A phenylalanine lies exposed on a β-strand of this target, a bacterial CHRD domain-containing protein. With a tyrosine and two valines it forms a hydrophobic patch, bordered by acidic residues and the protein's C-terminal tail.

Target sequence: MNGTITKSLAVAFCIFGFSSLSYAGHTNHVLTANLDGDQMVGTEGDGNGMGKAYVFGIDGDPKTLCYVLEVEDIQTVPVKEGMAAHIHEARKGMNGSPVAVLAGPEDGDAADCLTEGEKGKFPTGETGIVQRILANPDDFYINVHNPEHPEGAVRGQLHGKHDMKM

Starting minibinder, 79 residues: MKKLNLKLGDIKIKKAMLLPANDGKSIVMVELEDGSGHFLVINKKDEILNAVPIGDDPEKQKEIVKLFKEYMKDNQVLV

Co-folded model of the target and the binder:
């Protein structure tokens, strides 16, 4: 009942005196997604395409989301020529609106950290969207678009630590 | 994405990669030979903003962070 209240590192580390709520804005694990074309819903994806994504937060910064995205065997082009990647909000088997704008993997991979309030990064403007993604991976998926598959070449649902592989 | 020749004490590293990110951040991916992995987010002041394990080994995570801080004292990590 009282096990989360006080920790030994009180200064800038927000431990047990503050740990449960000072910044519950990170996870101690990485979320993953395995992307392929067969996971597209209502449209045909790239039957040869594959991808892997890793999504995680920053300690003490509940408004920042970091990711690494890798793709294989899909058309890659510069972003201004039609490559795009997003996190969408929907459960497996459903389509949903984008909630985060990722860098398009123009050369097969992309990585970044996105902070709420940055222009164009979290299009809904929802305060707390980063924490909602990190806490509810099953409600979100990653989709990568290219000109050959403008609705999406590959897609994958986010998962917690039980599906993690490196 | 850039391969790193990272040496962290006696820890057996299978591979390590550097991935640039916005706002002066970089992501370091470390895969150990025991199959575990870690992501470290660093800034251009060589400060670790976050360290996240793949798996549930917080003691290994602390060890990685400690050794990486020691590594950065004598080695520049490209960001």

That phenylalanine is target Phe56, and the binder covers it with Ile27, Phe39, Val41 and Val52. The binder's first strand meets target Ala111 and Asp112, while its fourth runs past target Ile58 and Val30. Every structure here, and every gain, loss or lack of effect, is a computed estimate rather than a measurement. Each step makes one swap in the working design, meaning the best binder so far.

The first step is Ala21Ser, on the binder's first strand, where the alanine rests against target Asp112. The variant is predicted to bind worse. Serine adds a hydrogen bond to Asp112, but binder Asp23 now sits near that same negative charge, and binder Val41 loses target Phe56. These costs may outweigh the new bond.

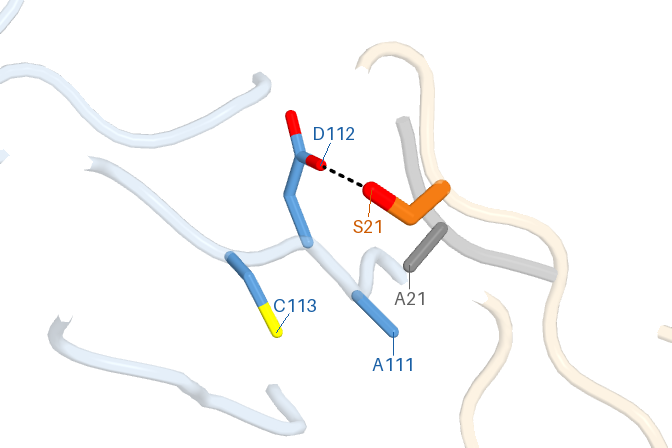
Ala21Ser beside target Ala111, Asp112 and Cys113, with the old side chain in gray, the new one in orange and target residues in blue. Each close-up shows one of several predicted models, with close polar atoms joined by dashes; some don't hold up in repeat predictions, and the text doesn't count them.

Phe39Val changes a third-strand ring that touches target Val30, Tyr54, Phe56, Val68 and Met166. The modelled interface deteriorates. Valine reaches only Phe56, and although binder Met29 picks up target Tyr54, that probably cannot replace a ring spanning the whole patch.

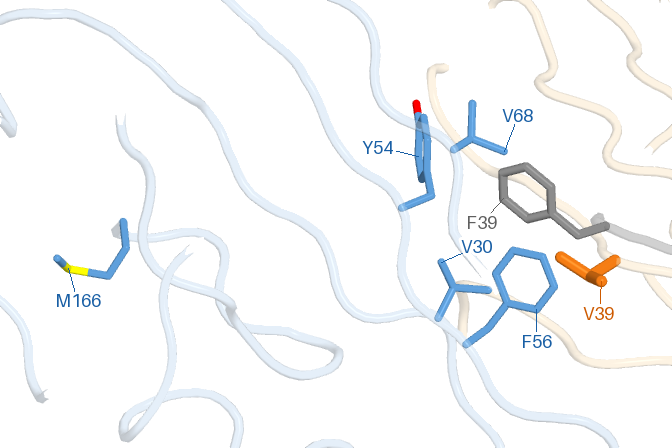
Phe39Val with target Val30, Tyr54, Phe56, Val68 and Met166.

Back on the first strand, Asn22Leu replaces a residue that hydrogen-bonds to target Asp112 through both backbone and side chain. The predicted effect is negative. Leucine keeps the backbone bond and the packing, but its side chain has no donor to offer the carboxylate, which is the likely cost.

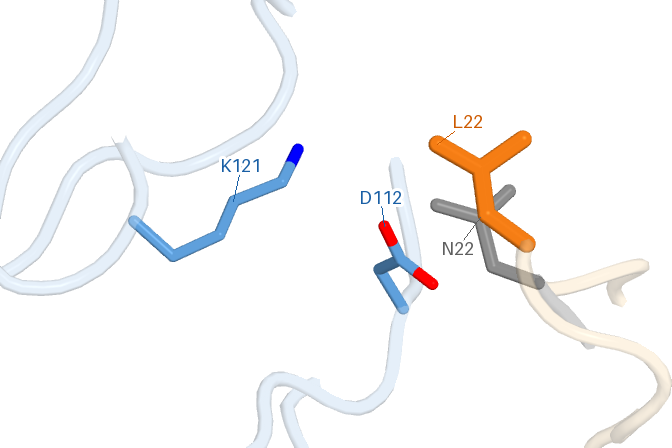
Asn22Leu near target Asp112 and Lys121.

Asn22Asp exchanges the same amide, the partner of target Asp112, for an acid of similar shape. This is predicted to be harmful, though with some doubt. The backbone bond again survives without the side-chain bond, and a negative charge now lies near target Asp112 and Glu118. Both swaps suggest that this spot favors a hydrogen-bond donor.

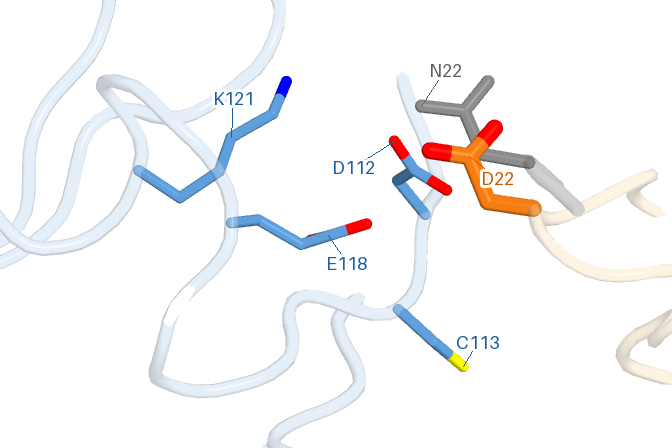
Asn22Asp with target Asp112, Cys113, Glu118 and Lys121.

On the fourth strand, Asn50His alters a residue that hydrogen-bonds to the backbone of target Gly57 and leans on target Ile58. The design is predicted to bind worse. Histidine bonds to the backbones of target Thr27 and Gly57 and touches Thr27, Ile58 and Asp59. The added contacts do not explain the result, though the ring may be awkward to accommodate.

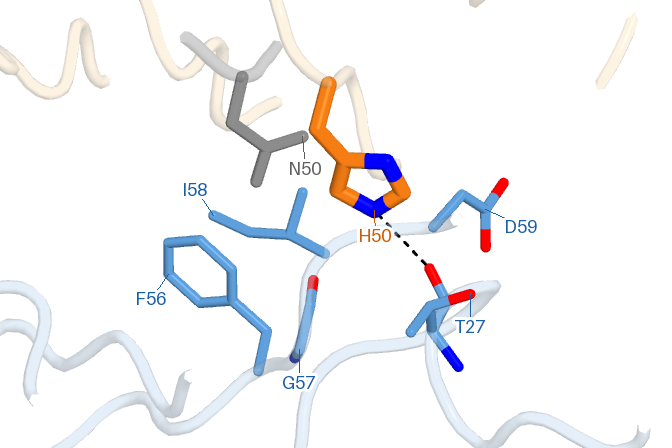
Asn50His among target Thr27, Gly57, Ile58 and Asp59.

Ala21Asp returns to the small binder side chain lying against target Asp112. The swap is predicted to be very harmful, and the binder can no longer be placed reliably. A carboxylate there would plausibly repel Asp112, and since serine also lost ground, space may be tight too.

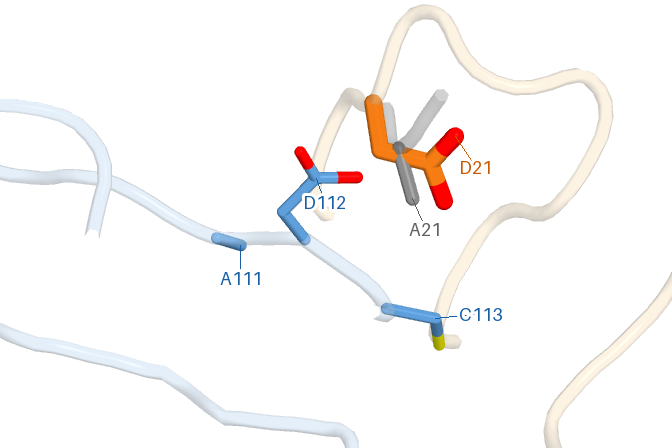
Ala21Asp, overlaid on the earlier design's pose, with target Ala111, Asp112 and Cys113.

Asn50Ile puts a branched hydrocarbon in place of the amide that contacts target Gly57 and Ile58. The predicted effect is strongly negative. No trustworthy binding arrangement emerges, so it is only an inference that a bulky branch close to the backbone fits poorly against this target loop.

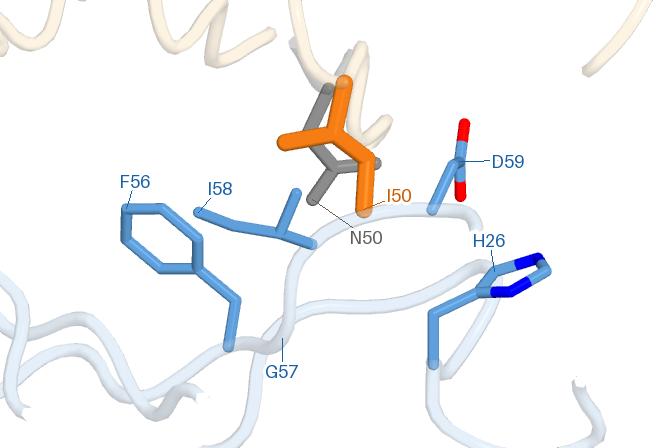
Asn50Ile, superimposed on the earlier design's pose, near target Phe56, Gly57, Ile58 and Asp59.

Asn50Arg offers target Gly57 and Ile58 a long, positively charged side chain instead of that asparagine. This variant is predicted to bind far worse, and its placement is also uncertain. Target Asp59 is nearby as a possible charge partner, but size seems to matter more, as histidine, isoleucine and arginine are all bulkier than asparagine.

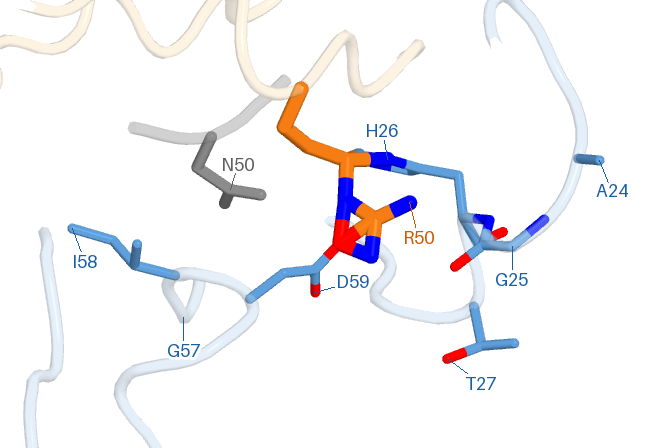
Asn50Arg with target His26, Thr27, Gly57, Ile58 and Asp59.

With the starting sequence still the working design, Leu19Phe changes a first-strand residue that sits on target Val68 and Ala111. The modelled interface improves greatly. Phenylalanine keeps both contacts and extends to target Asp109, so its broad, flat ring probably covers this part of the sheet more completely. The swap is carried forward into the working design.

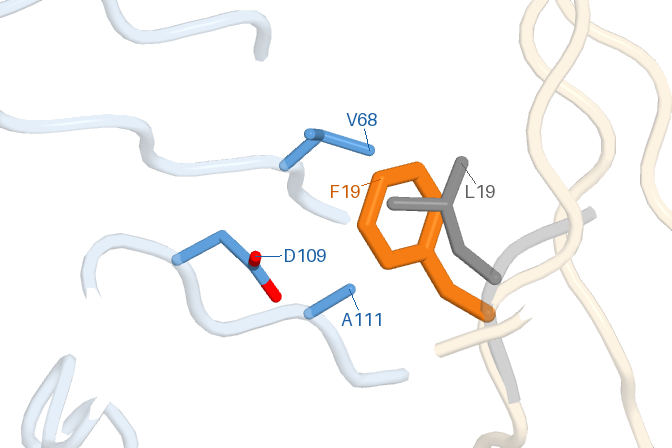
Leu19Phe against target Val68, Asp109 and Ala111.

Gly55Asn adds a side chain in a binder loop that only grazes target Asp163 and Met164. It is predicted to be very harmful. Asparagine merely brushes target Lys161. Binder Ile27 gains target Asp112, but backbone hydrogen bonds disappear between binder Gly35 and target Met166 and between binder Pro53 and target Val30. Glycine may allow a loop shape that keeps the surrounding contacts aligned.

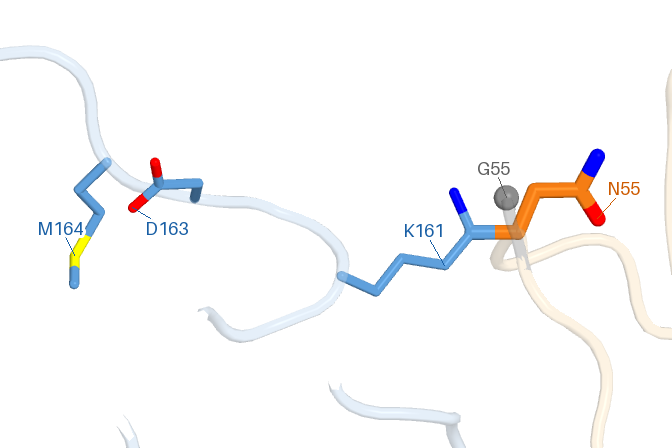
Gly55Asn near target Lys161, Asp163 and Met164.

Asn50Gly removes the side chain that bonds to target Gly57 and lies against target Ile58. The result is predicted to bind better. Glycine hardly touches Ile58, which now meets binder Val41 instead of binder Lys25, and the gain comes despite binder Asp23 approaching the like charge of target Glu118. Relief of crowding would fit all the swaps at this position, although the larger residues were tried before binder Phe19 was present. The working design now carries Phe19 and Gly50.

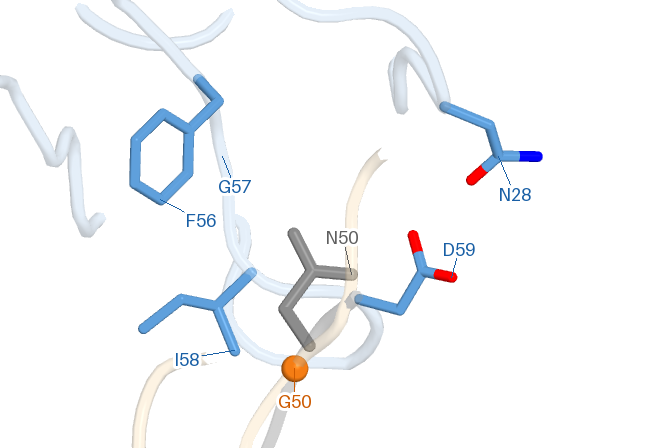
Asn50Gly with target Asn28, Phe56, Gly57, Ile58 and Asp59.

Phe19Leu restores the original residue where the ring contacts target Val68, Asp109 and Ala111. The modelled interface deteriorates sharply. Leucine gives up Asp109, binder Met29 loses target Tyr54 and Met166, and binder Glu31 also loses Met166. The ring appears to matter with binder Gly50 present too, perhaps because it helps seat the neighboring strand.

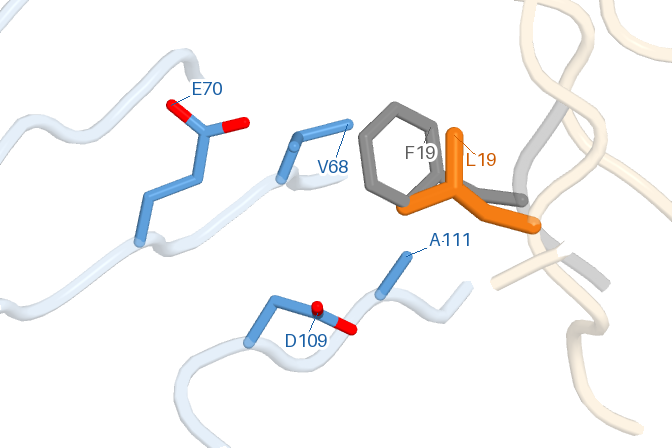
Phe19Leu beside target Val68, Glu70, Asp109 and Ala111.

Gly55Lys revisits the loop glycine, which now makes only glancing contact with target Met164. The predicted effect is strongly negative. Lysine does settle against Met164, but binder Lys25, Ile27 and Met29 lose target Cys113, Val68 and Tyr54, respectively. As with asparagine, adding a side chain costs contacts elsewhere, which suggests that the loop depends on glycine's backbone freedom.

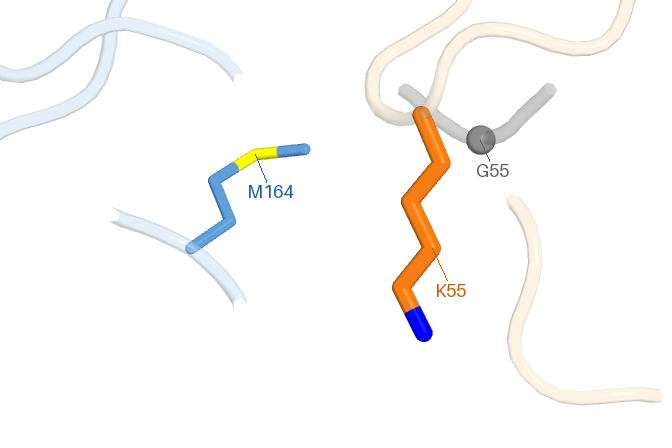
Gly55Lys next to target Met164.

On the third strand, Ser36Glu replaces a small residue that lightly touches the target's tail at Met164, Lys165 and Met166. The design is predicted to bind far worse. Glutamate finds no stable partner, not even Lys165, while binder Met29 loses target Tyr54 and binder Asp56 loses target Met164. A longer, charged side chain may disturb how the tail lies against the binder.

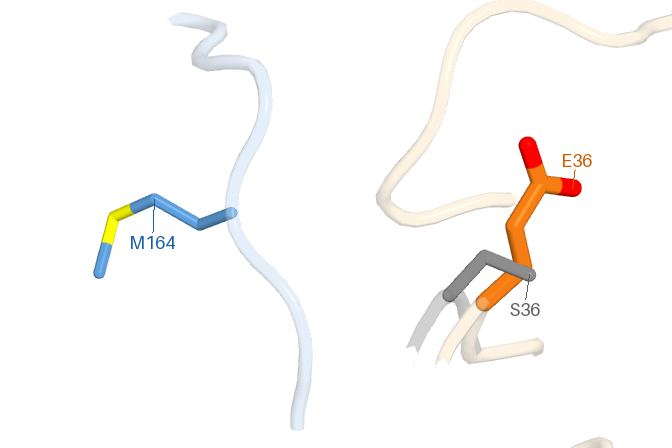
Ser36Glu with target Met164.

Val30Met changes the binder's own Val30, a second-strand residue in marginal contact with target Met166. The swap is predicted to be harmless, with no real gain. Methionine is just as peripheral, which probably explains the tolerance, although binder Asp56 loses target Met164. The working design keeps valine.

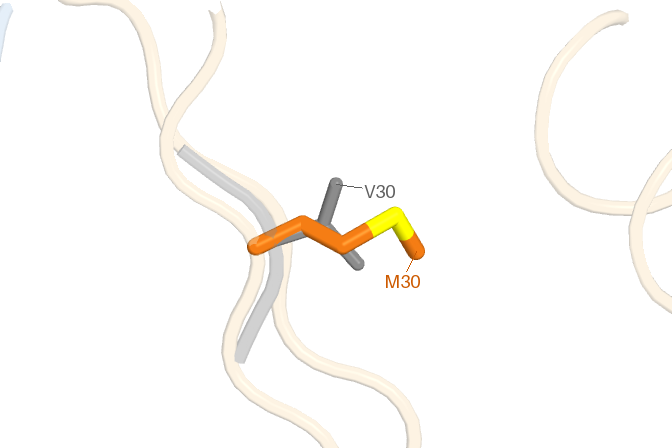
Val30Met on the binder, with no target residue near enough to be drawn.

Val41Ile adds one carbon to a third-strand side chain nestled against target Phe56 and Ile58. It is predicted to be harmful. Isoleucine touches the same partners, and binder Asp56 loses target Met164. That loss also accompanied the harmless swap just before, so the contacts leave this result unexplained; a snug fit around valine is one possibility.

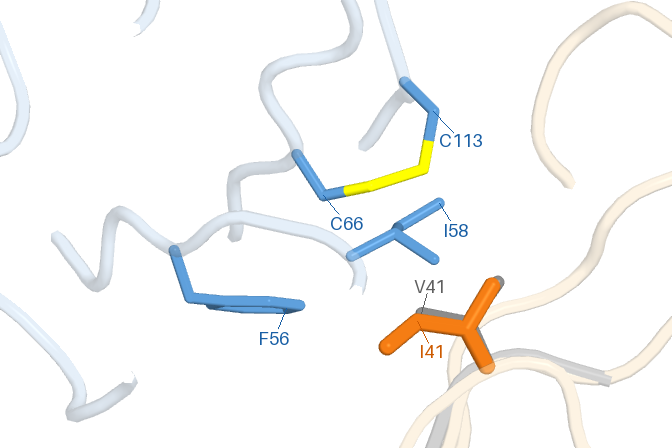
Val41Ile among target Phe56, Ile58, Cys66 and Cys113.

Ile54Val trims a fourth-strand residue that touches target Val30, Tyr54, Met164, Lys165 and Met166. The predicted effect is neutral. Valine lets go of Tyr54 and Met164 but holds the others, which is apparently enough. Isoleucine stays in the working design.

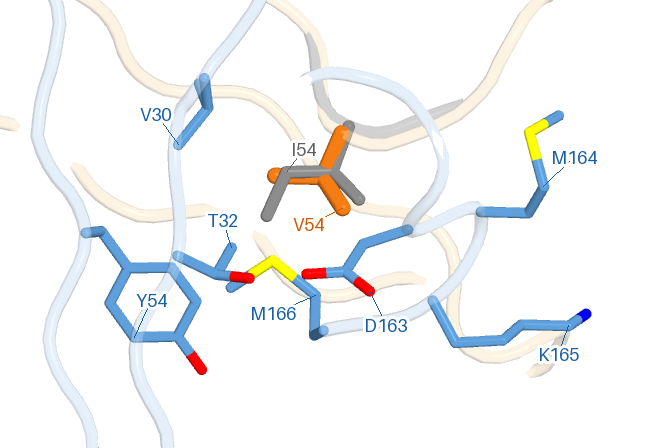
Ile54Val with target Val30, Tyr54, Met164, Lys165 and Met166.

Leu49His, also on the fourth strand, replaces a residue that just skims target Ile58 and Asp59. The modelled interface deteriorates severely. Histidine makes only faint contact with Ile58, and the binder shifts. Its Phe19 gains target Glu70, its Lys25 forms a salt bridge with target Asp112, and its Ile27 trades target Cys113 for Asp112. Meanwhile, binder Asp34 and Gly35 lose their backbone hydrogen bonds to target Lys165 and Met166. The new contacts probably cannot make up for a looser hold on the tail.

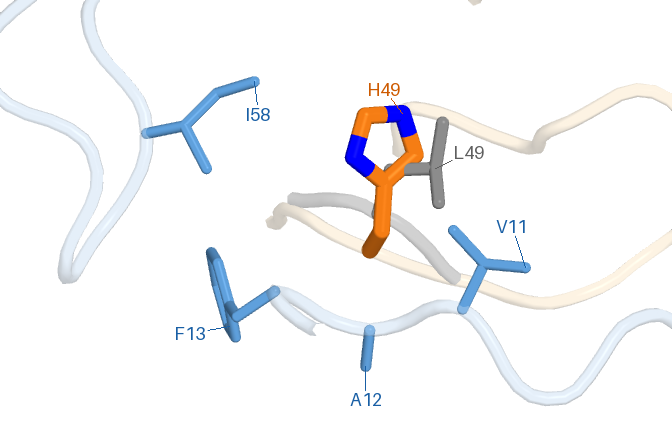
Leu49His, with the old binder overlaid on the new pose, near target Val11, Ala12, Phe13 and Ile58.

The best design overall carries Leu19Phe and Asn50Gly. It is predicted to bind far better than the starting binder, and its interface is modelled with confidence.

Final sequence: MKKLNLKLGDIKIKKAMLFPANDGKSIVMVELEDGSGHFLVINKKDEILGAVPIGDDPEKQKEIVKLFKEYMKDNQVLV

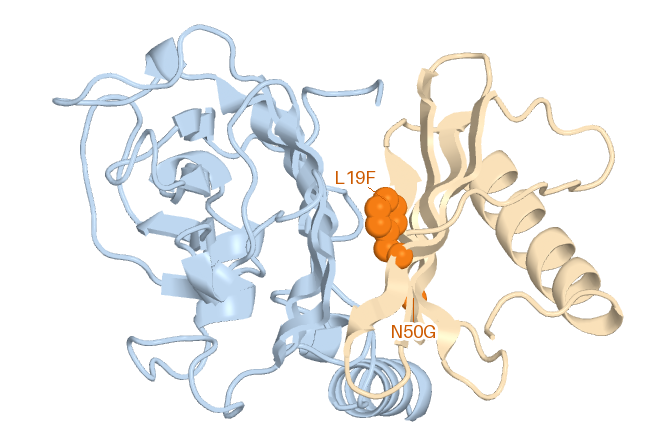
The whole final complex, with the target in pale blue, the binder in pale orange and the changes Leu19Phe and Asn50Gly as orange spheres.

Against this target, the predictions favor broad hydrophobic coverage by two binder phenylalanines: Phe39 across the patch around target Phe56, and Phe19 over target Val68, Asp109 and Ala111. Binder Ile27, Met29 and Val52 add to that surface, though they were never varied. Valine is preferred to isoleucine at binder position 41, while either serves at 54. Facing target Asp112, the favored binder residues are a small Ala21 and a hydrogen-bond-donating Asn22.

The predictions also favor glycine at binder position 50, beside the target loop around Ile58, and at 55, near the tail. They favor keeping binder Ser36 and Leu49, along with the backbone hydrogen bonds to target Val30, Lys165 and Met166. They argue against acids next to target Asp112, smaller side chains at binder 19 or 39, and bulk at binder 50 or 55. Residues that scarcely touch the target deserve caution too, since several of the largest predicted losses come from swapping them.